The target is a bacterial Nif11 domain-containing protein.

Target sequence: MLIQEILTKTGESTQSIVREHLMLQGFAKQSRYQAECALFEKKYGCTLDQFKQQLSVKEQENFVAEDDLLDWEYASAALEWWNDCLKSLRHVA

Starting nanobody, numbered sequentially along the chain: QVQLVEYGGGSVQAGGYLRLSCVASGSNFLLYTMGWYRQAPGKERELVASITFRRDTNYADSVKGRFTISRDNAKNTVYLQMNSLKPEDTAVYYCAAKDFISRVYDYWGQGTQVTVSS

Co-folded model of the target and the binder:
Amino acid sequence: MLIQEILTKTGESTQSIVREHLMLQGFAKQSRYQAECALFEKKYGCTLDQFKQQLSVKEQENFVAEDDLLDWEYASAALEWWNDCLKSLRHVA
Amino acid sequence: QVQLVEYGGGSVQAGGYLRLSCVASGSNFLLYTMGWYRQAPGKERELVASITFRRDTNYADSVKGRFTISRDNAKNTVYLQMNSLKPEDTAVYYCAAKDFISRVYDYWGQGTQVTVSS
Repeated sequence: MLIQEILTKTGESTQSIVREHLMLQGFAKQSRYQAECALFEKKYGCTLDQFKQQLSVKEQENFVAEDDLLDWEYASAALEWWNDCLKSLRHVA
Repeated sequence: QVQLVEYGGGSVQAGGYLRLSCVASGSNFLLYTMGWYRQAPGKERELVASITFRRDTNYADSVKGRFTISRDNAKNTVYLQMNSLKPEDTAVYYCAAKDFISRVYDYWGQGTQVTVSS
């Protein structure tokens, strides 16, 4: 059965299928990065901004905390990106 | 989207050194893999070095042990320290950025000339 036959039989458009797939990916990514941020907040007992400020005033090497800061900052930025992506996908309809 | 500006190009004698910097403007610098490419006249543009957000690096075989890529996420800047320069390193050097969702480098600087004389 050709993909075009499936689309005709189900009444689905290519755009609708792509949008739904991207939304599912977006929700999964949002959930992942929210959980990662929450784990760091629990581990350090503070917000990301507080953690950044604590580390910025120390000269002492702390490889674990510095690695965690990178991962936490990345997760926070990626979460914001996927939040904006989901907003955009909602407004396409 | 990001704008990239290269600094630090110039002319040096063989065996010398230069340090290139690339300043990124825009949001989400942390999410980019950063790279340095170069293009000599009549040749294809080639990857010289790349660095991820966690500072994992990759180098072209021709520059391993001589060049070092690094990044300063607080300053939105990536560096290329070039030691033991050879005439073969003469090229225009380009800073490039790859978004974390992309498979290719989407953003490019204007380039800076590096000339290594014998």

All structures and outcomes here came from computer predictions of the interface, not from lab measurements.

## Design 1: L31F+R54G

The binder's Leu31, in CDR1, packed against the target's Tyr74, Ala77 and Ala78, while Arg54 in CDR2 formed a salt bridge with the target's Asp71. The changed nanobody was expected to be a much weaker binder than the start. No reliable pose emerged. Crowding by phenylalanine and loss of the charge pair were both plausible causes.

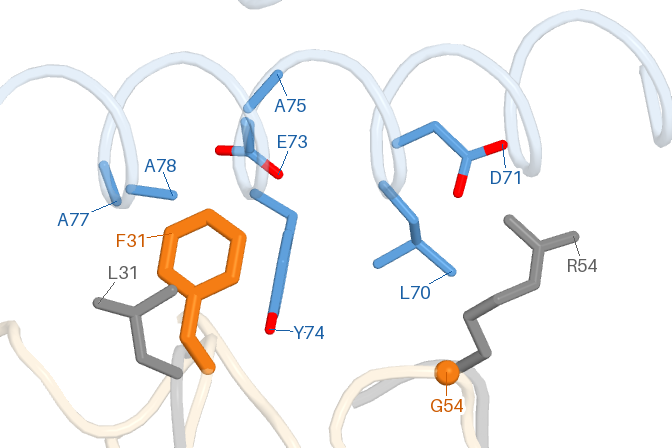
L31F+R54G laid onto the earlier pose near Asp71, Tyr74 and Ala78, with old side chains gray, new ones orange and target residues blue. The close-ups each come from a single predicted structure, whose polar contacts are dashed; some don't hold up in repeat predictions, and the text doesn't count them.

## Design 2: N28Q+L31I

Asn28 in CDR1 only grazed the target's Ala77 and Trp81, and Leu31 sat against Tyr74 and both alanines. A weaker binder than the start was expected. The pose was uncertain, though isoleucine's earlier branching may have fitted leucine's space poorly.

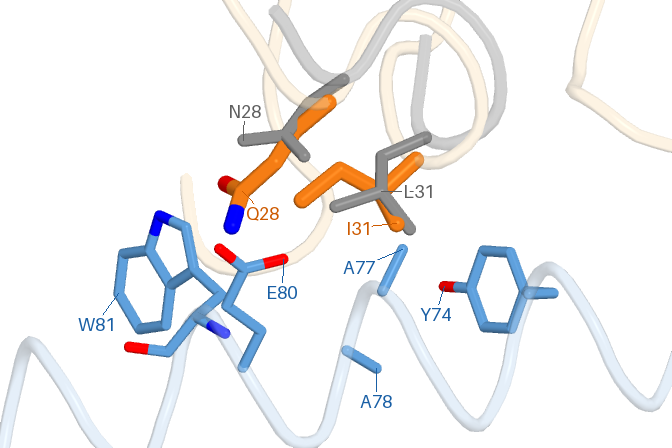
N28Q+L31I beside the target's Tyr74, Ala77 and Trp81.

## Design 3: L31F+F53L

This exchanged the side chains of Leu31, on the target's alanine patch, and CDR2's Phe53, on its Leu70 and Tyr74. Compared with the start, it was expected to be a far weaker binder. It had no dependable pose, suggesting that shape mattered as well as hydrophobicity.

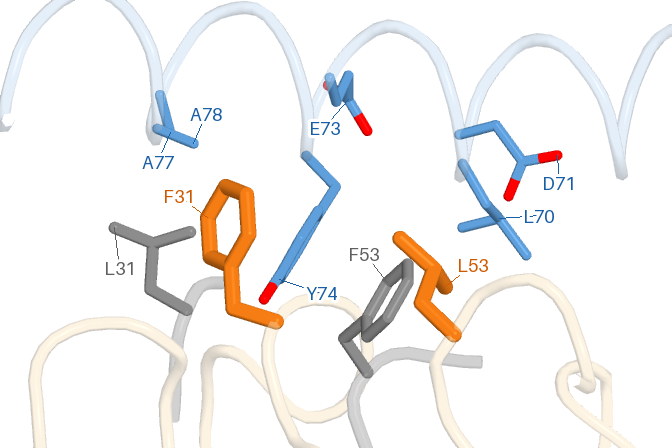
L31F+F53L near the target's Leu70, Tyr74 and Ala78.

## Design 4: F53Y+R103S

Phe53 rested on the target's Leu70 and Tyr74, while Arg103 in CDR3 made no lasting contact. This pair was expected to give a stronger binder and became the best design so far.

Tyr53 kept the ring's contacts, and also packed against and hydrogen-bonded to the target's Asp71. Arg54 gained packing on Asp67 and Asp71, and the binder's Phe100 reached Trp82. Ser103 stayed out of contact, so the added hydroxyl at 53 was the likelier cause, although neither change was tried alone.

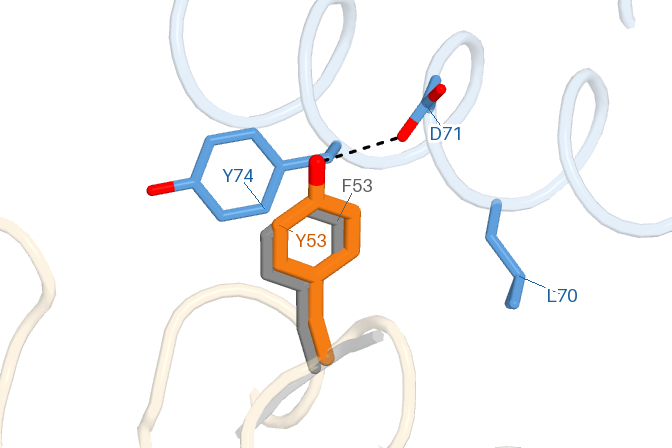
F53Y with the target's Leu70, Asp71 and Tyr74.

## Design 5: L30I

Leu30 in CDR1 lay against the target's Glu73 and Tyr74. With isoleucine there, the nanobody was expected to be a much stronger binder, and the change was carried forward. Ile30 touched the same two residues, so the contacts did not explain the gain. Branching near the backbone may have steadied the loop or improved the fit.

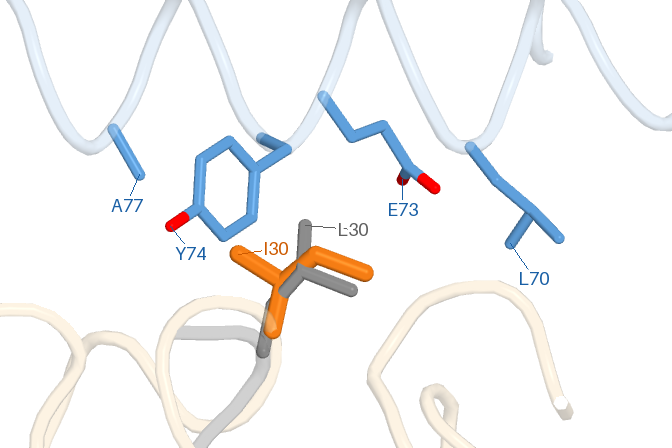
L30I beside the target's Glu73 and Tyr74.

## Design 6: L31D+Y53V

Leu31 covered the target's Tyr74, Ala77 and Ala78, and Tyr53 spanned Leu70, Asp71 and Tyr74. The expectation was a far weaker binder than the best design so far. No convincing pose was found. Aspartate would bring charge to a nonpolar patch, and valine could supply neither a ring nor a hydrogen bond.

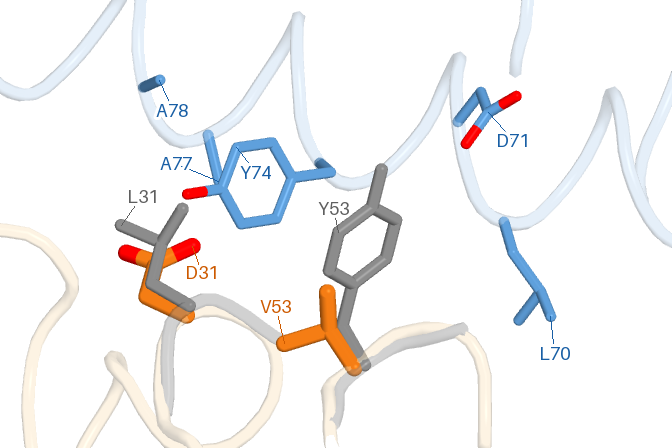
L31D+Y53V laid onto the earlier pose near the target's Asp71, Tyr74 and Ala78.

## Design 7: N28G+I30R

Asn28 now brushed the target's Ala77 and Glu80, while Ile30 packed on Glu73 and Tyr74. Replacing both was expected to make a much weaker binder.

Gly28 had no steady contact, and Arg30 traded its packing for a salt bridge with Glu73. The binder's Leu31 left both alanines for Glu73, and Tyr53 lost packing on Asp71. Phe100 gained Ala77 and a backbone hydrogen bond to Tyr74, but the new interactions apparently could not repay the disrupted fit.

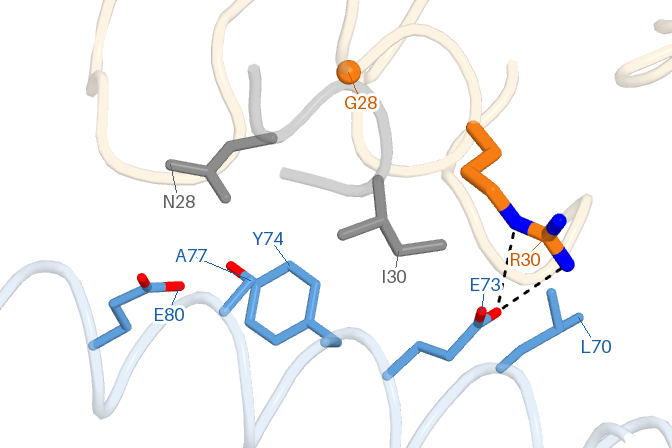
N28G+I30R near the target's Glu73, Tyr74 and Glu80.

## Design 8: N28M+D99F

Asn28 hardly touched the target, and Asp99 in CDR3 had no steady partner. The result was expected to be a stronger binder, replacing the best design so far, and both changes stayed.

Met28 packed on the target's Glu80 and Trp81, Phe99 also met Trp81, and Phe100 added Tyr33. Larger nonpolar side chains probably helped by covering the tryptophan, though their separate contributions were unknown.

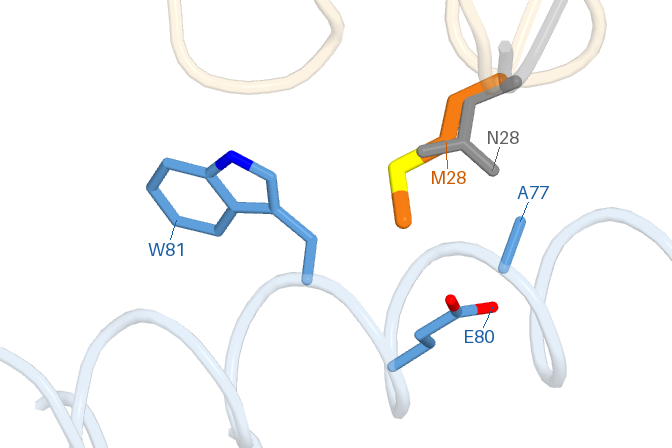
N28M with the target's Ala77, Glu80 and Trp81.

## Design 9: Y53V+F100V

Tyr53 held the hydrogen bond to the target's Asp71, while Phe100 in CDR3 contacted Tyr33, Tyr74, Ala78, Trp81 and Trp82. With two valines, a far weaker binder was expected. The design lacked a trustworthy pose, probably because such short side chains could not fill the space of two rings.

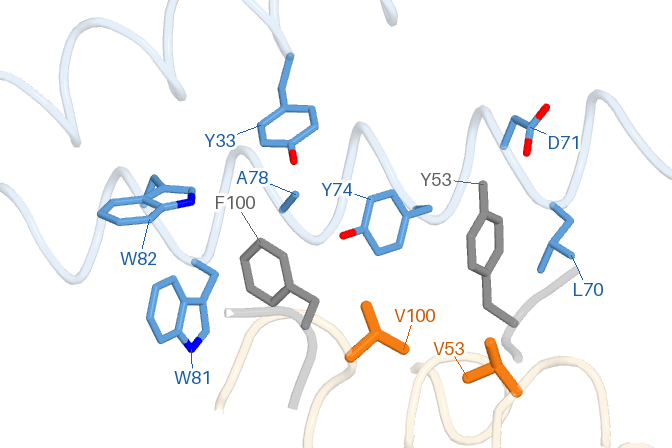
Y53V+F100V among the target's Asp71, Tyr74, Trp81 and Trp82.

## Design 10: L31T

Leu31 still packed on the target's Tyr74, Ala77 and Ala78. Threonine was expected to make this a weaker binder than the best design so far.

Thr31 kept only Tyr74. The binder's Met28 shifted from Glu80 to Ala77, and Phe100 lost Tyr33. This single change suggested that leucine's nonpolar reach was needed to meet the small alanines.

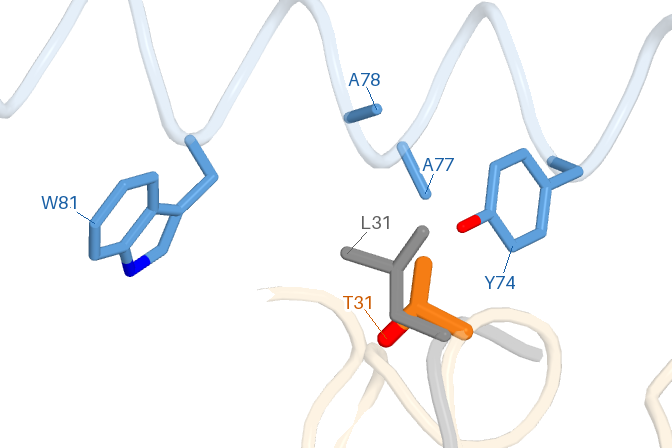
L31T beside the target's Tyr74, Ala77 and Ala78.

## Design 11: Y53G+F99D

Tyr53 lay across the target's Leu70, Asp71 and Tyr74, and Phe99 against Trp81. This design was expected to be a much weaker binder.

Gly53 scarcely reached Leu70 and Tyr74, while Asp99 made no steady contact. The binder's Arg54 lost its salt bridge to Asp67 and approached the target's like-charged Arg32. Leu31 took up contact with Trp81 as Met28 lost it. Removing both rings seemed to unsettle the wider interface.

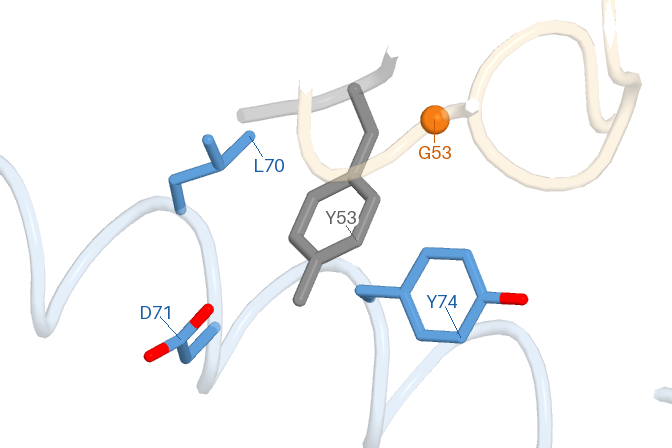
Y53G near the target's Leu70, Asp71 and Tyr74.

## Design 12: Y53R

Tyr53 combined packing on three target residues with its hydrogen bond to Asp71. Arginine in its place was expected to yield a far weaker binder.

Arg53 formed a salt bridge with Asp71 and touched Tyr74, but lost Leu70. Neighboring Arg54 lost both Asp67 and Leu70. Matching the target's charge apparently could not replace a ring that filled the site and perhaps helped position its neighbor.

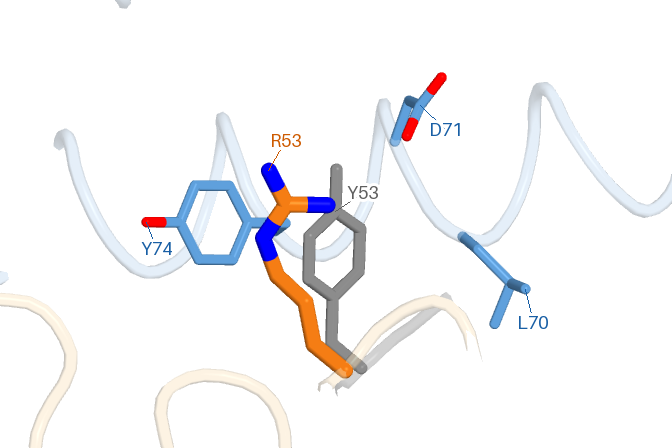
Y53R with the target's Leu70, Asp71 and Tyr74.

## Design 13: L31K+R55I

Leu31 occupied the target's alanine patch beside Tyr74, whereas Arg55 in CDR2 only skimmed Leu70. A much weaker binder was expected here. No pose was reliable. Burying lysine's charge seemed the likelier problem, although the change at 55 may have contributed.

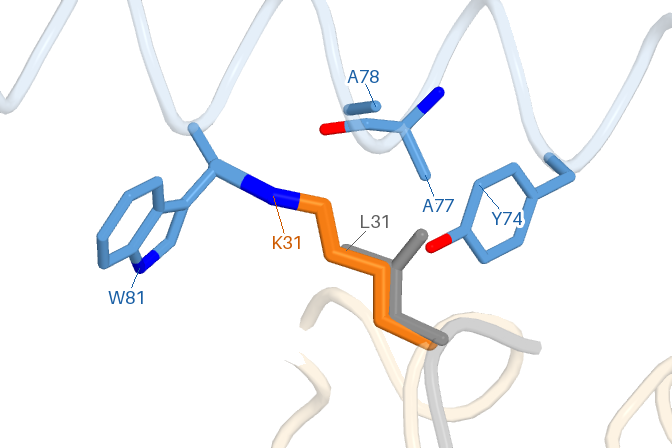
L31K near the target's Tyr74, Ala77 and Ala78.

## Design 14: Y53V+R54L

Alongside Tyr53's contacts with the target's Leu70, Asp71 and Tyr74, Arg54 packed on Leu70 and formed salt bridges with Asp67 and Asp71. The double replacement was expected to be a far weaker binder. Its placement was uncertain, but neither new side chain could offer the aspartates a polar partner.

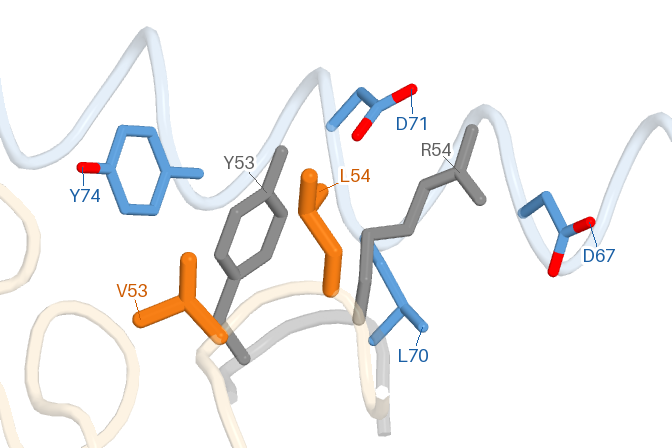
Y53V+R54L laid onto the earlier pose near the target's Asp67, Leu70 and Asp71.

## Design 15: Y53M+F99Q

Tyr53's ring met the target's Leu70, Asp71 and Tyr74, and Phe99's met Trp81. Against the best design so far, this was expected to be a much weaker binder.

Met53 retained only Tyr74, Gln99 barely reached Trp81, and Arg54 lost packing on Asp67, Leu70 and Asp71. Flexible chains probably substituted poorly for broad, flat rings.

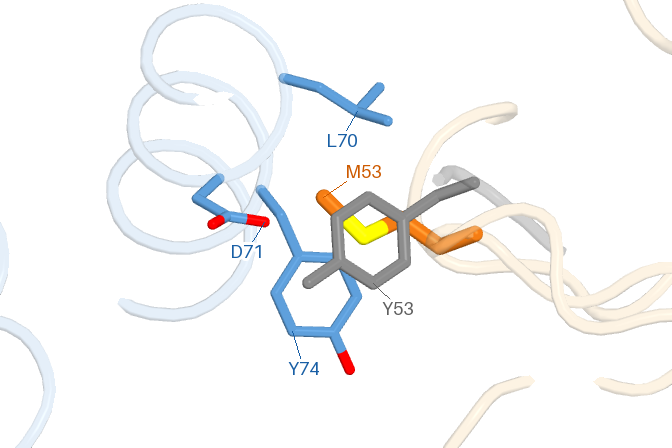
Y53M beside the target's Leu70, Asp71 and Tyr74.

## Design 16: R54P+F99Y

Arg54 bridged the target's Asp67 and Asp71, while Phe99 packed on Trp81. The prediction was again a far weaker binder. No credible pose resulted. Proline removed the charge and may have distorted CDR2, so the milder change to Tyr99 could not be judged separately.

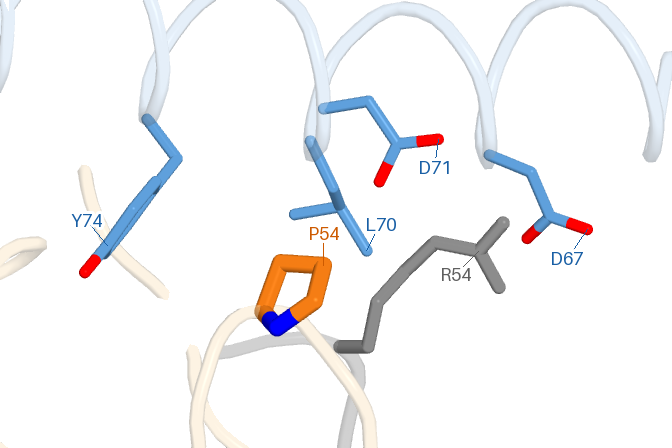
R54P near the target's Asp67, Leu70 and Asp71.

## What the predictions favored

The best overall was design 8, carrying N28M+L30I+F53Y+D99F+R103S. It had a confidently modelled interface and was expected to be a much stronger binder than the start.

Final sequence: QVQLVEYGGGSVQAGGYLRLSCVASGSMFILYTMGWYRQAPGKERELVASITYRRDTNYADSVKGRFTISRDNAKNTVYLQMNSLKPEDTAVYYCAAKFFISSVYDYWGQGTQVTVSS

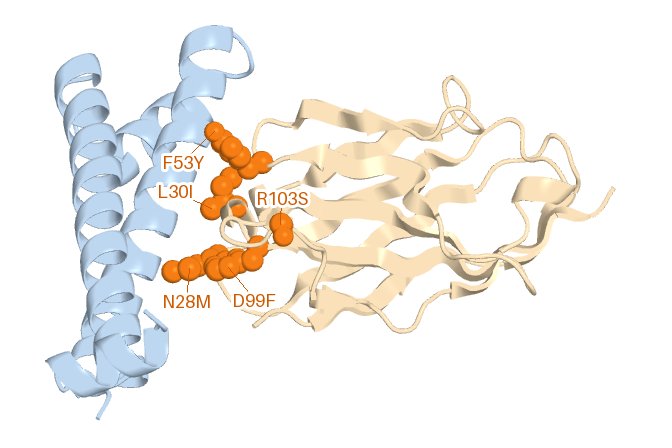
The final complex, with the target pale blue, the binder pale orange and side chains differing from the start as orange spheres.

The predictions favored close nonpolar packing along the target's helical surface around Tyr74 and Trp81. On the binder, that meant isoleucine at 30 against Glu73 and Tyr74, and leucine at 31 reaching Ala77 and Ala78. Met28, Phe99, Phe100 and Ile101 surrounded Trp81, with Phe100 contacting the most target residues. At the acidic end, the favored pair was Tyr53, packing and hydrogen-bonding to Asp71, and Arg54, bridging Asp67 and Asp71.

The predictions disfavored designs that replaced Leu31 or Arg54, or removed the rings at 53, 99 or 100, although most of that evidence came from paired changes. They also argued against trading packing for a salt bridge, since both designs that did so, with arginine at 30 or 53, were expected to be much weaker binders.